Scientist: A loop histidine, with an arginine nearby, marks this site on bacterial PTS sugar transporter subunit IIB. We are comparing variants of a 93-residue minibinder against it.

The target sequence is: MIQKIRIDDRLLHGQVAYSWKSALNYEAIVIASDDAASDPIRKQALKLAKPDGVKLAIRSIEDAITLLNNEKLKGLKVFVVTASPHDALKLYQGIDETPVCTLGGVQMKEGRKAFALAVYFTAEELGAMDNLITLGISVEVKQVPDDKGKDFSDLRQKYLTL

The starting binder, our first reference, is: GEEEEEEDGDERPEFSTKDGGLTEDIVNWLLGAKKIIKDEHEELVKKGKTIEDFEIYLERNKEDGSYTLELIIKYYEPNDPEEKTKTIILTHN

In silico complex, binder last:
């Protein structure tokens, strides 16, 4: 069963490997990203960050959907990580589960504006998040498990002109 | 389409790659880097520091084919609210 889908443009790093591992006790990580799946160098860096005793799959978005819908994966505690709101939207549109989405980090870069701590969006990316809400997905804004977190819909109401 | 046999990440070797960009020498170097990452984490914890996060970046230099691994550790000293950064850079030529 998918425990959560996390949006985090750093994909697999210390918070995911230690903090979220402790909180979710996940048995497998699926990293869903076309860019990561097609980059042998990026894949090696991600493998170095994997916690011991955890299974790791790095897949394109399409292959991740196929994997996550596999009946044999349903018996595992799975943590899914993807790099962007758009990639998350594609995942939720294809999978047969509706886990809570954790908006963990989207770094500052050109064209993005601040939305929350560690979260920056373009208008298009914010629109992809709105589409997740329209699909009925619960979205929490949360870097680490010990954060109280904030509901995305509550924050969204405050940012009418992002 | 359900598969009778799992082709998912349960049995998939995450280190299994078909590209010719990683020789046995580079693979062995990366295994050594993994030990360094673990040792640095343990040393910081032993010294009473609180580790907030770590990030790993790996690059191949297009001009000479060398590899650079950058380990960035974010942590706190005891009783100090300022986040500190330790950066470790490993190069393989």
């Amino acid at each position: 069963m998918i425990q959560k889908i996390r949006i985090d443009d750093r994909l697999l790093h210390g918070q995911v490997a230690y903090s979220w591992k402790s909180a979710l006790n996940y048995e497998a990580i699926v990293i869903a990203s076309d860019d990561a799946a097609s980059d042998p160098i990026r894949k090696q860096a991600l493998k170095l960050a994997k916690p011991d005793g955890v299974k790791l799959a790095i897949r394109s978005i399409e292959d991740a959907i196929t994997l996550l819908n596999n009946e044999k994966l349903k018996g595992l505690k799975v943590f899914v990580v993807t790099a962007s709101p758009h990639d998350a939207l594609k995942l939720y549109q294809g999978i047969d589960e509706t886990p809570v989405c954790t908006l963990g980090g989207v770094q500052m870069k050109e064209g993005r504006k601040a939305f929350a701590l560690a979260v920056y969006f373009t208008a298009e990316e914010l629109g992809a998040m709105d589409n997740l809400i329209t699909l009925g997905i619960s979205v929490e804004v949360k870097q680490v498990p010990d954060d109280k977190g904030k509901d995305f819909s509550d924050l969204r109401q405050k940012y009418l002109t992002l | 389409g359900e598969e009778e046999e799992e082709e998912d990440g349960d049995e998939r070797p995450e280190f299994s790659t078909k590209d010719g960009g990683l020789t046995e020498d580079i693979v062995n170097w990366l295994l050594g880097a993994k030990k360094i990452i673990k040792d640095e984490h343990e040393e910081l914890v032993k010294k009473g520091k609180t580790i907030e996060d770590f990030e790993i970046y790996l690059e191949r230099n297009k001009e000479d084919g060398s590899y650079t691994l950058e380990l960035i550790i974010k942590y706190y000293e005891p009783n100090d609210p300022e986040e500190k950064t330790k950066t470790i850079i490993l190069t393989h030529n």

Colleague: Every structure and binding outcome here is predicted, not measured.

Scientist: Take E6Y/D8H/L30V/D53N. Binder E6 grazes target L73, D8 has no steady partner, and helical L30 rests on target Q44. Binder D53, in strand 3, salt-bridges target R10 and hydrogen-bonds to target H13 and the G14 and Q15 backbone. Does the variant retain less predicted affinity than the reference?

Colleague: Yes, far less. No reliable pose emerges. Losing the charge of D53 is a plausible cause, though four swaps share the blame.

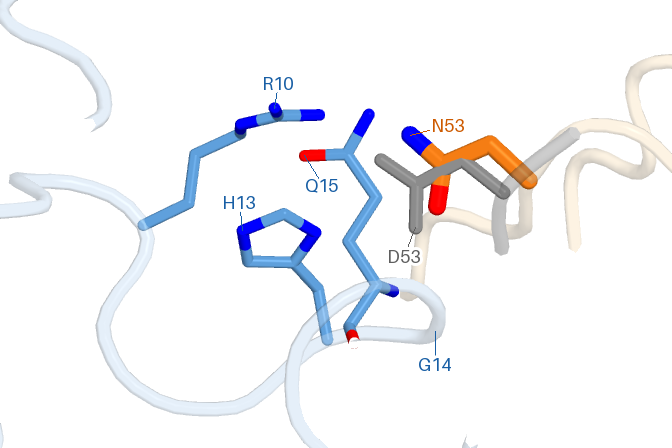
D53N overlaid on the earlier pose, with the old side chain gray, the new one orange, and target R10, H13, G14 and Q15 blue. Throughout, dashed lines are the polar contacts of just the one model drawn; the description keeps to bonds found in a majority of the models.

Scientist: E52H/D53P replaces the same aspartate and its neighbour, which brushes target Q15. Does predicted binding rise?

Colleague: No, it falls steeply, and the binder cannot be placed with confidence. Proline lacks the carboxylate and a backbone NH, so it may spoil both the polar network and the strand.

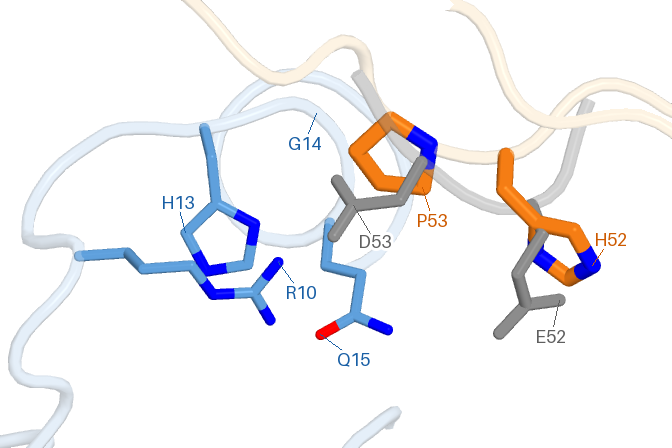
E52H/D53P overlaid on the earlier pose, beside target R10, H13, G14 and Q15.

Scientist: In E4W/D19R, binder E4 in strand 1 has no lasting contact, and loop residue D19 skims target P40. Is this a stronger or weaker predicted binder?

Colleague: Neither; it seems equivalent, so the reference stays. The pose shifts, W4 lies against target A28, V30, K55, L56, A57, L73 and L76, and binder E3 reaches target L67. The contacts don't explain why covering this largely nonpolar patch brings no gain.

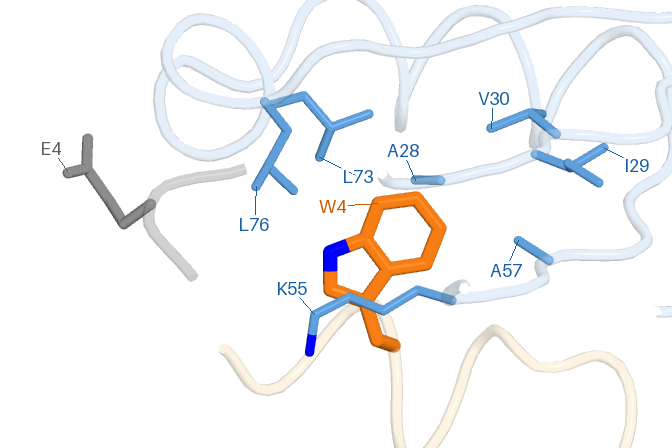
E4W near target A28, V30, K55, A57, L73 and L76, with the old binder overlaid on the new pose.

Scientist: R12Y/D53L changes a strand 2 arginine with no steady partner, plus the aspartate facing target R10 and H13. Does it retain less modelled affinity?

Colleague: Yes, much less, with no trustworthy pose. Leucine is roughly aspartate's shape, but its side chain accepts no hydrogen bonds, which probably leaves the target loop unsatisfied.

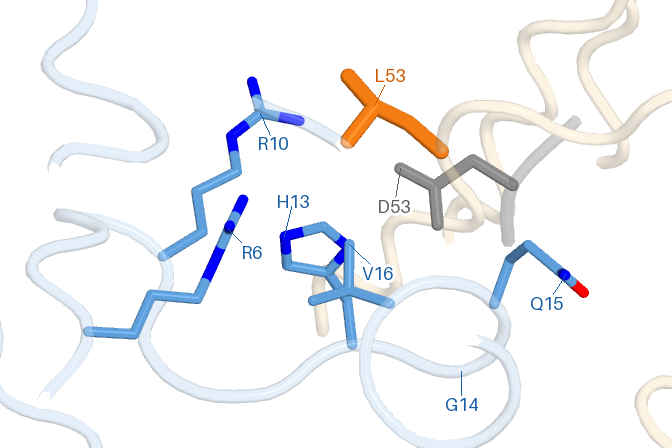
D53L among target R10, H13, G14 and Q15.

Scientist: For E14Q/K34R, binder E14 sits in a loop without steady contact, while helical K34 grazes target L48 and D52. Does computed binding rise?

Colleague: No, it falls. Q14 makes a backbone hydrogen bond with target R59. R34 salt-bridges target D52 and bonds to the backbone of target K47, L48 and K50. It also approaches the positive charge of K50, and that repulsion might outweigh the added bonds.

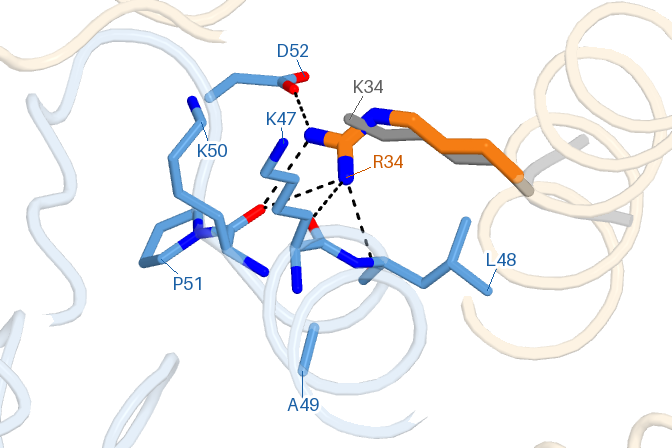
K34R beside target K47, L48, K50 and D52.

Scientist: D8N/E55D alters the unengaged loop aspartate and strand 3's E55, which lies along target R10 and salt-bridges it. Would you expect a stronger or weaker candidate?

Colleague: Neither; the prediction is about level. N8 stays unengaged, and D55 keeps the salt bridge without the packing. Charge seems to matter more than length here.

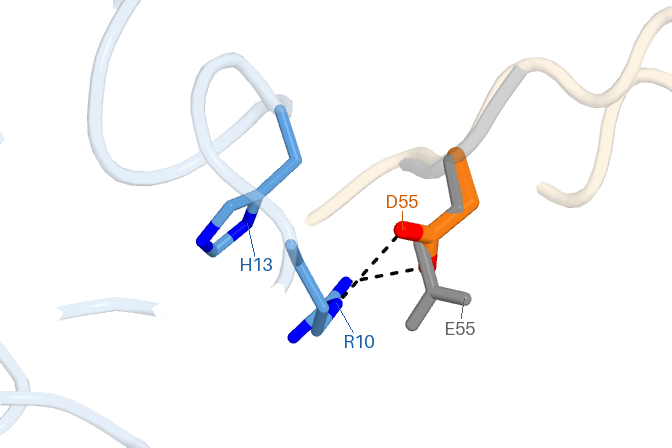
E55D beside target R10 and H13.

Scientist: D53N/E55T replaces both binder acids that pair with target R10. Does it retain less predicted affinity?

Colleague: Yes, far less, and no convincing complex forms. Both new side chains can hydrogen-bond, so the target arginine probably needs a negative charge opposite it.

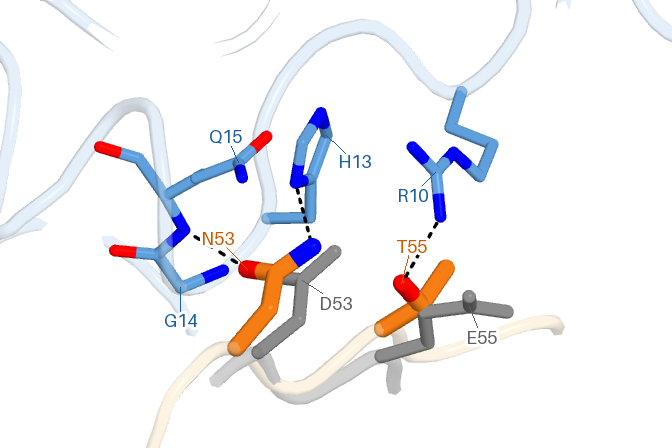
D53N/E55T with target R10, H13, G14 and Q15.

Scientist: Consider E3Y/E5I/E6D/H41L. In binder strand 1, E3 has no steady partner, E5 salt-bridges target K72, and E6 grazes target L73. Helical H41 rests on target Y18. Does modelled binding rise?

Colleague: Yes, it rises, and this variant becomes the reference. In a shifted pose, I5 settles against target K55, A57 and L73. The others make only glancing contact: Y3 with target L67 and N70, D6 with target L56 and R59, and L41 with target Y18. Isoleucine plausibly suits that greasy surface, though no swap is isolated.

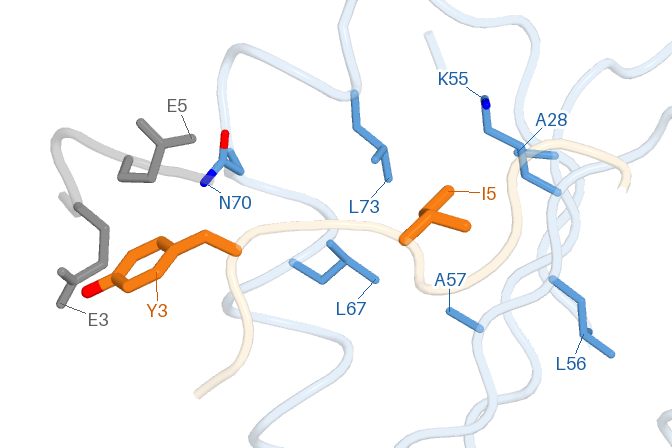
E3Y/E5I near target K55, A57, L67, N70 and L73, with the old binder overlaid on the new pose.

Scientist: I5E/L69T changes that isoleucine on target K55, A57 and L73, plus a strand 4 leucine brushing target L48. Is it predicted to be stronger or weaker?

Colleague: Much weaker, it seems. The pose moves, E5 finds no stable partner, and binder I56 loses target A45, while T69 still brushes target L48. This supports a hydrophobic residue at position 5, although L69T might also unsettle the binder's core.

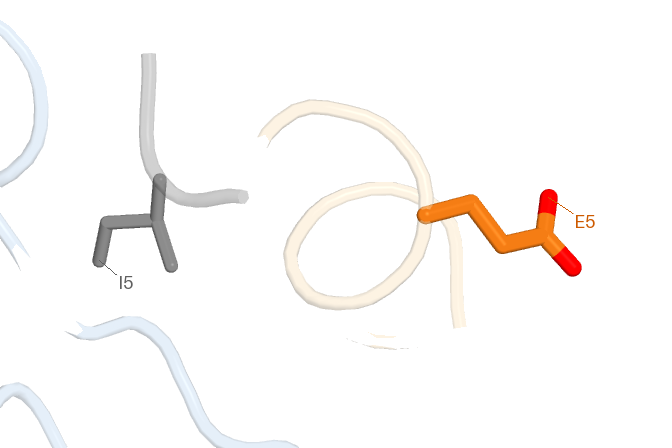
I5E, with the old binder overlaid on the new pose and no target residue close enough to draw.

Scientist: I56K/L69E involves the same leucine and strand 3's I56, which nestles against target A45, L48 and A49. Does it retain less computed affinity?

Colleague: Yes, far less, with no dependable pose. That face of the target helix is nonpolar, and burying charges there probably strips their water without compensation.

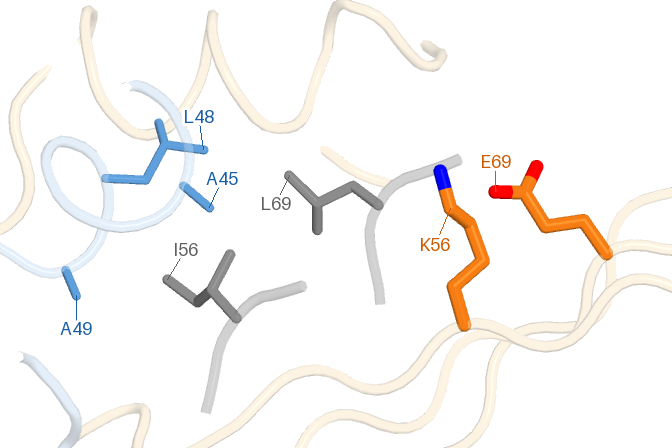
I56K/L69E overlaid on the earlier pose, beside target A45, L48 and A49.

Scientist: F54K/L58G also lies in strand 3. F54 contacts target G14, Y18 and A49 and pairs backbones with G14; L58 covers target I41 and Q44. Does predicted binding rise?

Colleague: No, it drops sharply. K54 keeps only the backbone bond, and G58 merely skims target I41, R42 and A45. Binder K74 also nears the like-charged target R10. Lost hydrophobic bulk is the likely cause.

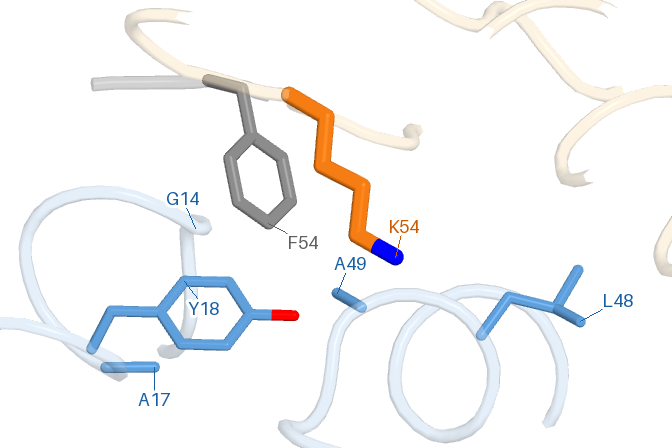
F54K among target G14, A17, Y18, L48 and A49.

Scientist: In Y3N/L41Y, binder Y3 lightly touches target L67 and N70, as binder L41 does target Y18. Is the modelled binder stronger or weaker?

Colleague: Weaker, it seems. N3 has no steady contact, although Y41 leans on target Y18 and binder I5 gains target A28. The contacts don't clearly explain the decline; asparagine may suit a strand less well than tyrosine.

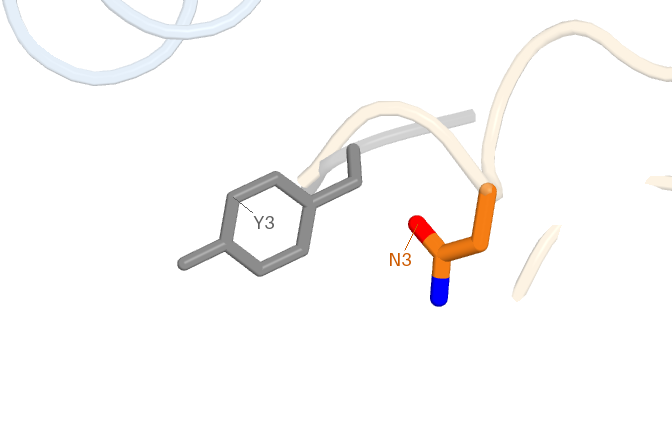
Y3N, with the old binder overlaid on the new pose and no target residue within drawing range.

Scientist: Take E2S/E4K/E11R/L22V. Binder E2 grazes target R59, T66 and L67, and E4 has a backbone hydrogen bond with target R59. Strand 2's E11 sits near the like-charged target D52, and loop residue L22 touches target Q44. Does it retain less predicted affinity?

Colleague: Yes, it retains less. None of the new residues holds a contact, and even R11 fails to pair with target D52. Several small losses probably add up.

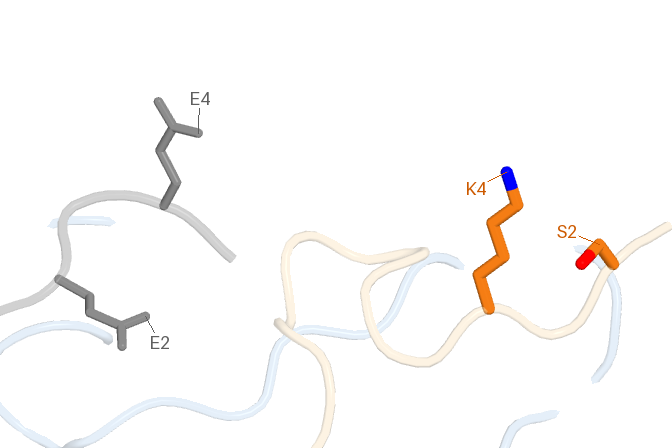
E2S/E4K, with the old binder overlaid on the new pose and no target residue near enough to show.

Scientist: I5Q/D53T/L58Y/Y67V spans the interface. Binder I5 meets target K55, A57 and L73, while binder D53 engages target R10 and H13 through Q15. Binder L58 and strand 4's Y67 share target I41, with L58 also on target Q44. Does computed binding rise?

Colleague: No, it falls a long way, leaving no credible pose. That matches the other variants lacking D53, though the accompanying swaps may contribute.

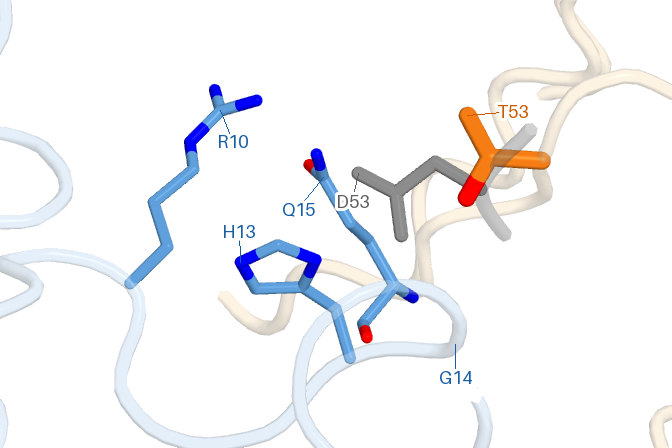
D53T facing target R10, H13, G14 and Q15.

Scientist: G1E/E11F changes the unengaged first residue and the glutamate near target D52. Would you expect a stronger or weaker candidate?

Colleague: Stronger, the prediction suggests, and it becomes the reference. E1 remains free, while F11 rests on target K55. Binder Y3 also gains target K55, and binder K34 bonds to the target K47 backbone. Phenylalanine may help by removing a repulsion and covering the lysine's hydrocarbon stem.

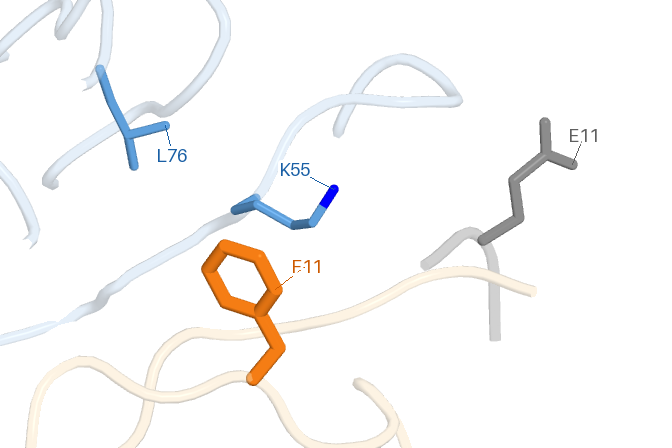
E11F near target K55 and L76, with the old binder overlaid on the new pose.

Scientist: Consider Y3E/D6E/D10L/T23D. Binder Y3 now lies on target K55 and pairs backbones with target L56. D6 has a backbone hydrogen bond with target R59, strand 2's D10 salt-bridges target K72, and loop residue T23 is free. Does modelled binding rise?

Colleague: No, it falls. E3, E6 and D23 hold no contacts, and binder E2 loses its salt bridge to target K50. L10 reaches target R59, L67, N70, K72 and L73, but apparently cannot offset the loosening of strand 1.

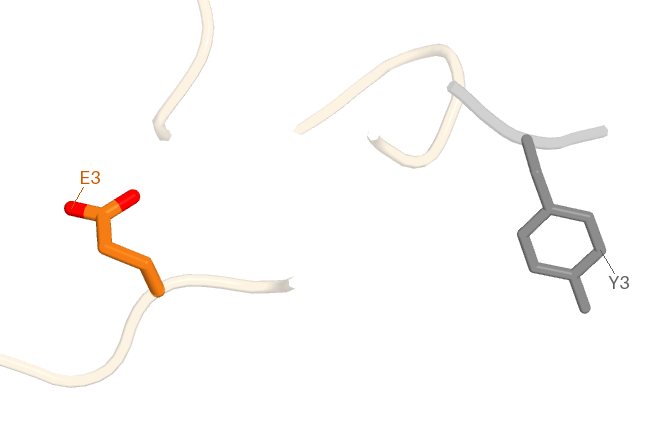
Y3E, with the old binder overlaid on the new pose and no target residue close enough to appear.

Scientist: In E2M/D6T/D10T/F11L, the binder's loop residue E2 salt-bridges target K50, lies against target D52 and bonds to the target G53 backbone. Binder D6, D10 and F11 meet target R59, K72 and K55, respectively. Does it retain less predicted affinity?

Colleague: Yes, it retains less. T6 and L11 keep those partners, but M2 has none and T10 only grazes target K72. Binder Y3 loses target K55 and L56, and I5 loses target L67. The two missing salt bridges may have held this edge in place.

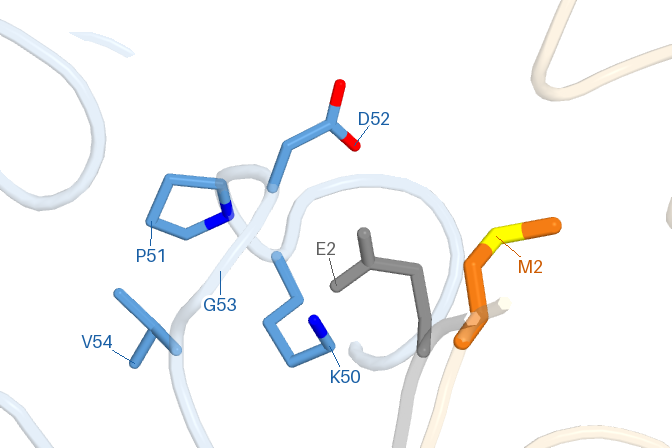
E2M beside target K50, D52 and G53.

Scientist: For L30F/E52V/E55D/R60A, binder L30 rests on target Q44. In strand 3, E52 hydrogen-bonds to target Q15, E55 pairs with target R10, and R60 lies on target I41. Is predicted binding stronger or weaker?

Colleague: Neither; it seems equivalent, and the reference stands. F30 and A60 keep their partners, D55 keeps the salt bridge, and V52 just brushes target Q15. Binder I51 and L58 gain target Y18 and A45, respectively, perhaps balancing the lost hydrogen bond.

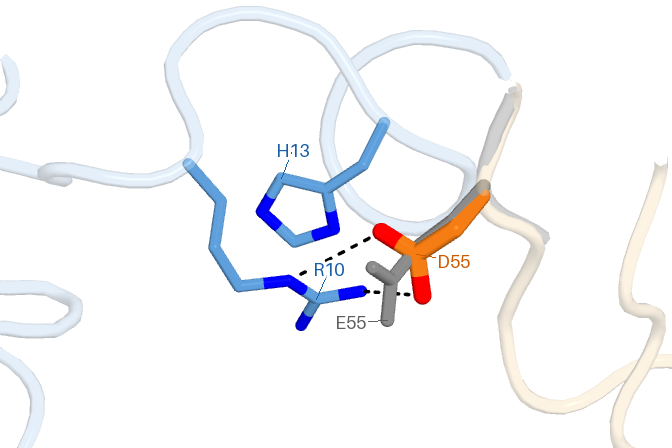
E55D with target R10 and H13.

Scientist: Which design ranks best overall?

Colleague: The one carrying G1E/E3Y/E5I/E6D/E11F/H41L. It is predicted to bind far better than the start, with a confidently modelled interface.

Its sequence is: EEYEIDEDGDFRPEFSTKDGGLTEDIVNWLLGAKKIIKDELEELVKKGKTIEDFEIYLERNKEDGSYTLELIIKYYEPNDPEEKTKTIILTHN

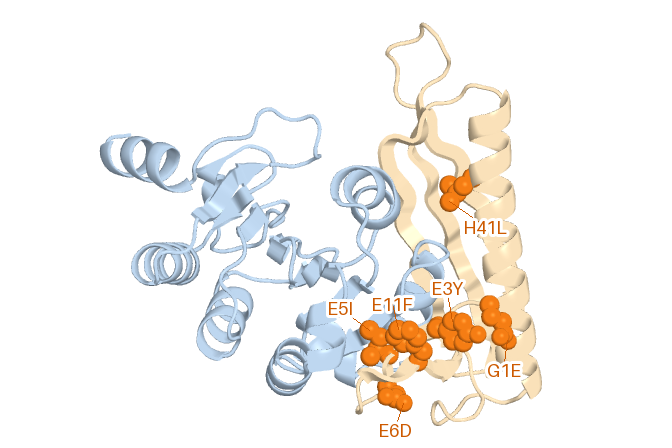
The whole final complex, with the target pale blue, the binder pale orange, and side chains that differ from the start as orange spheres.

Scientist: What does this target want from a binder?

Colleague: The predictions favor aspartate at binder position 53, facing target R10, H13 and the adjoining backbone. Every variant replacing it loses a reliable pose, though always alongside other swaps. Either acid seems to serve at binder position 55.

They also favor hydrophobic side chains at binder positions 54, 56 and 58, along the target surface from I41 to A49. At the other edge, they prefer binder Y3, I5 and F11 around target K55, with acids at binder positions 2 and 10 for target K50 and K72. Binder positions 30, 52 and 60 look more forgiving.

Since the swaps come in groups, these assignments are inferences. The predictions argue against neutralizing the acids opposite target R10, putting charges on the nonpolar patches, or assuming that extra contacts alone make a better design.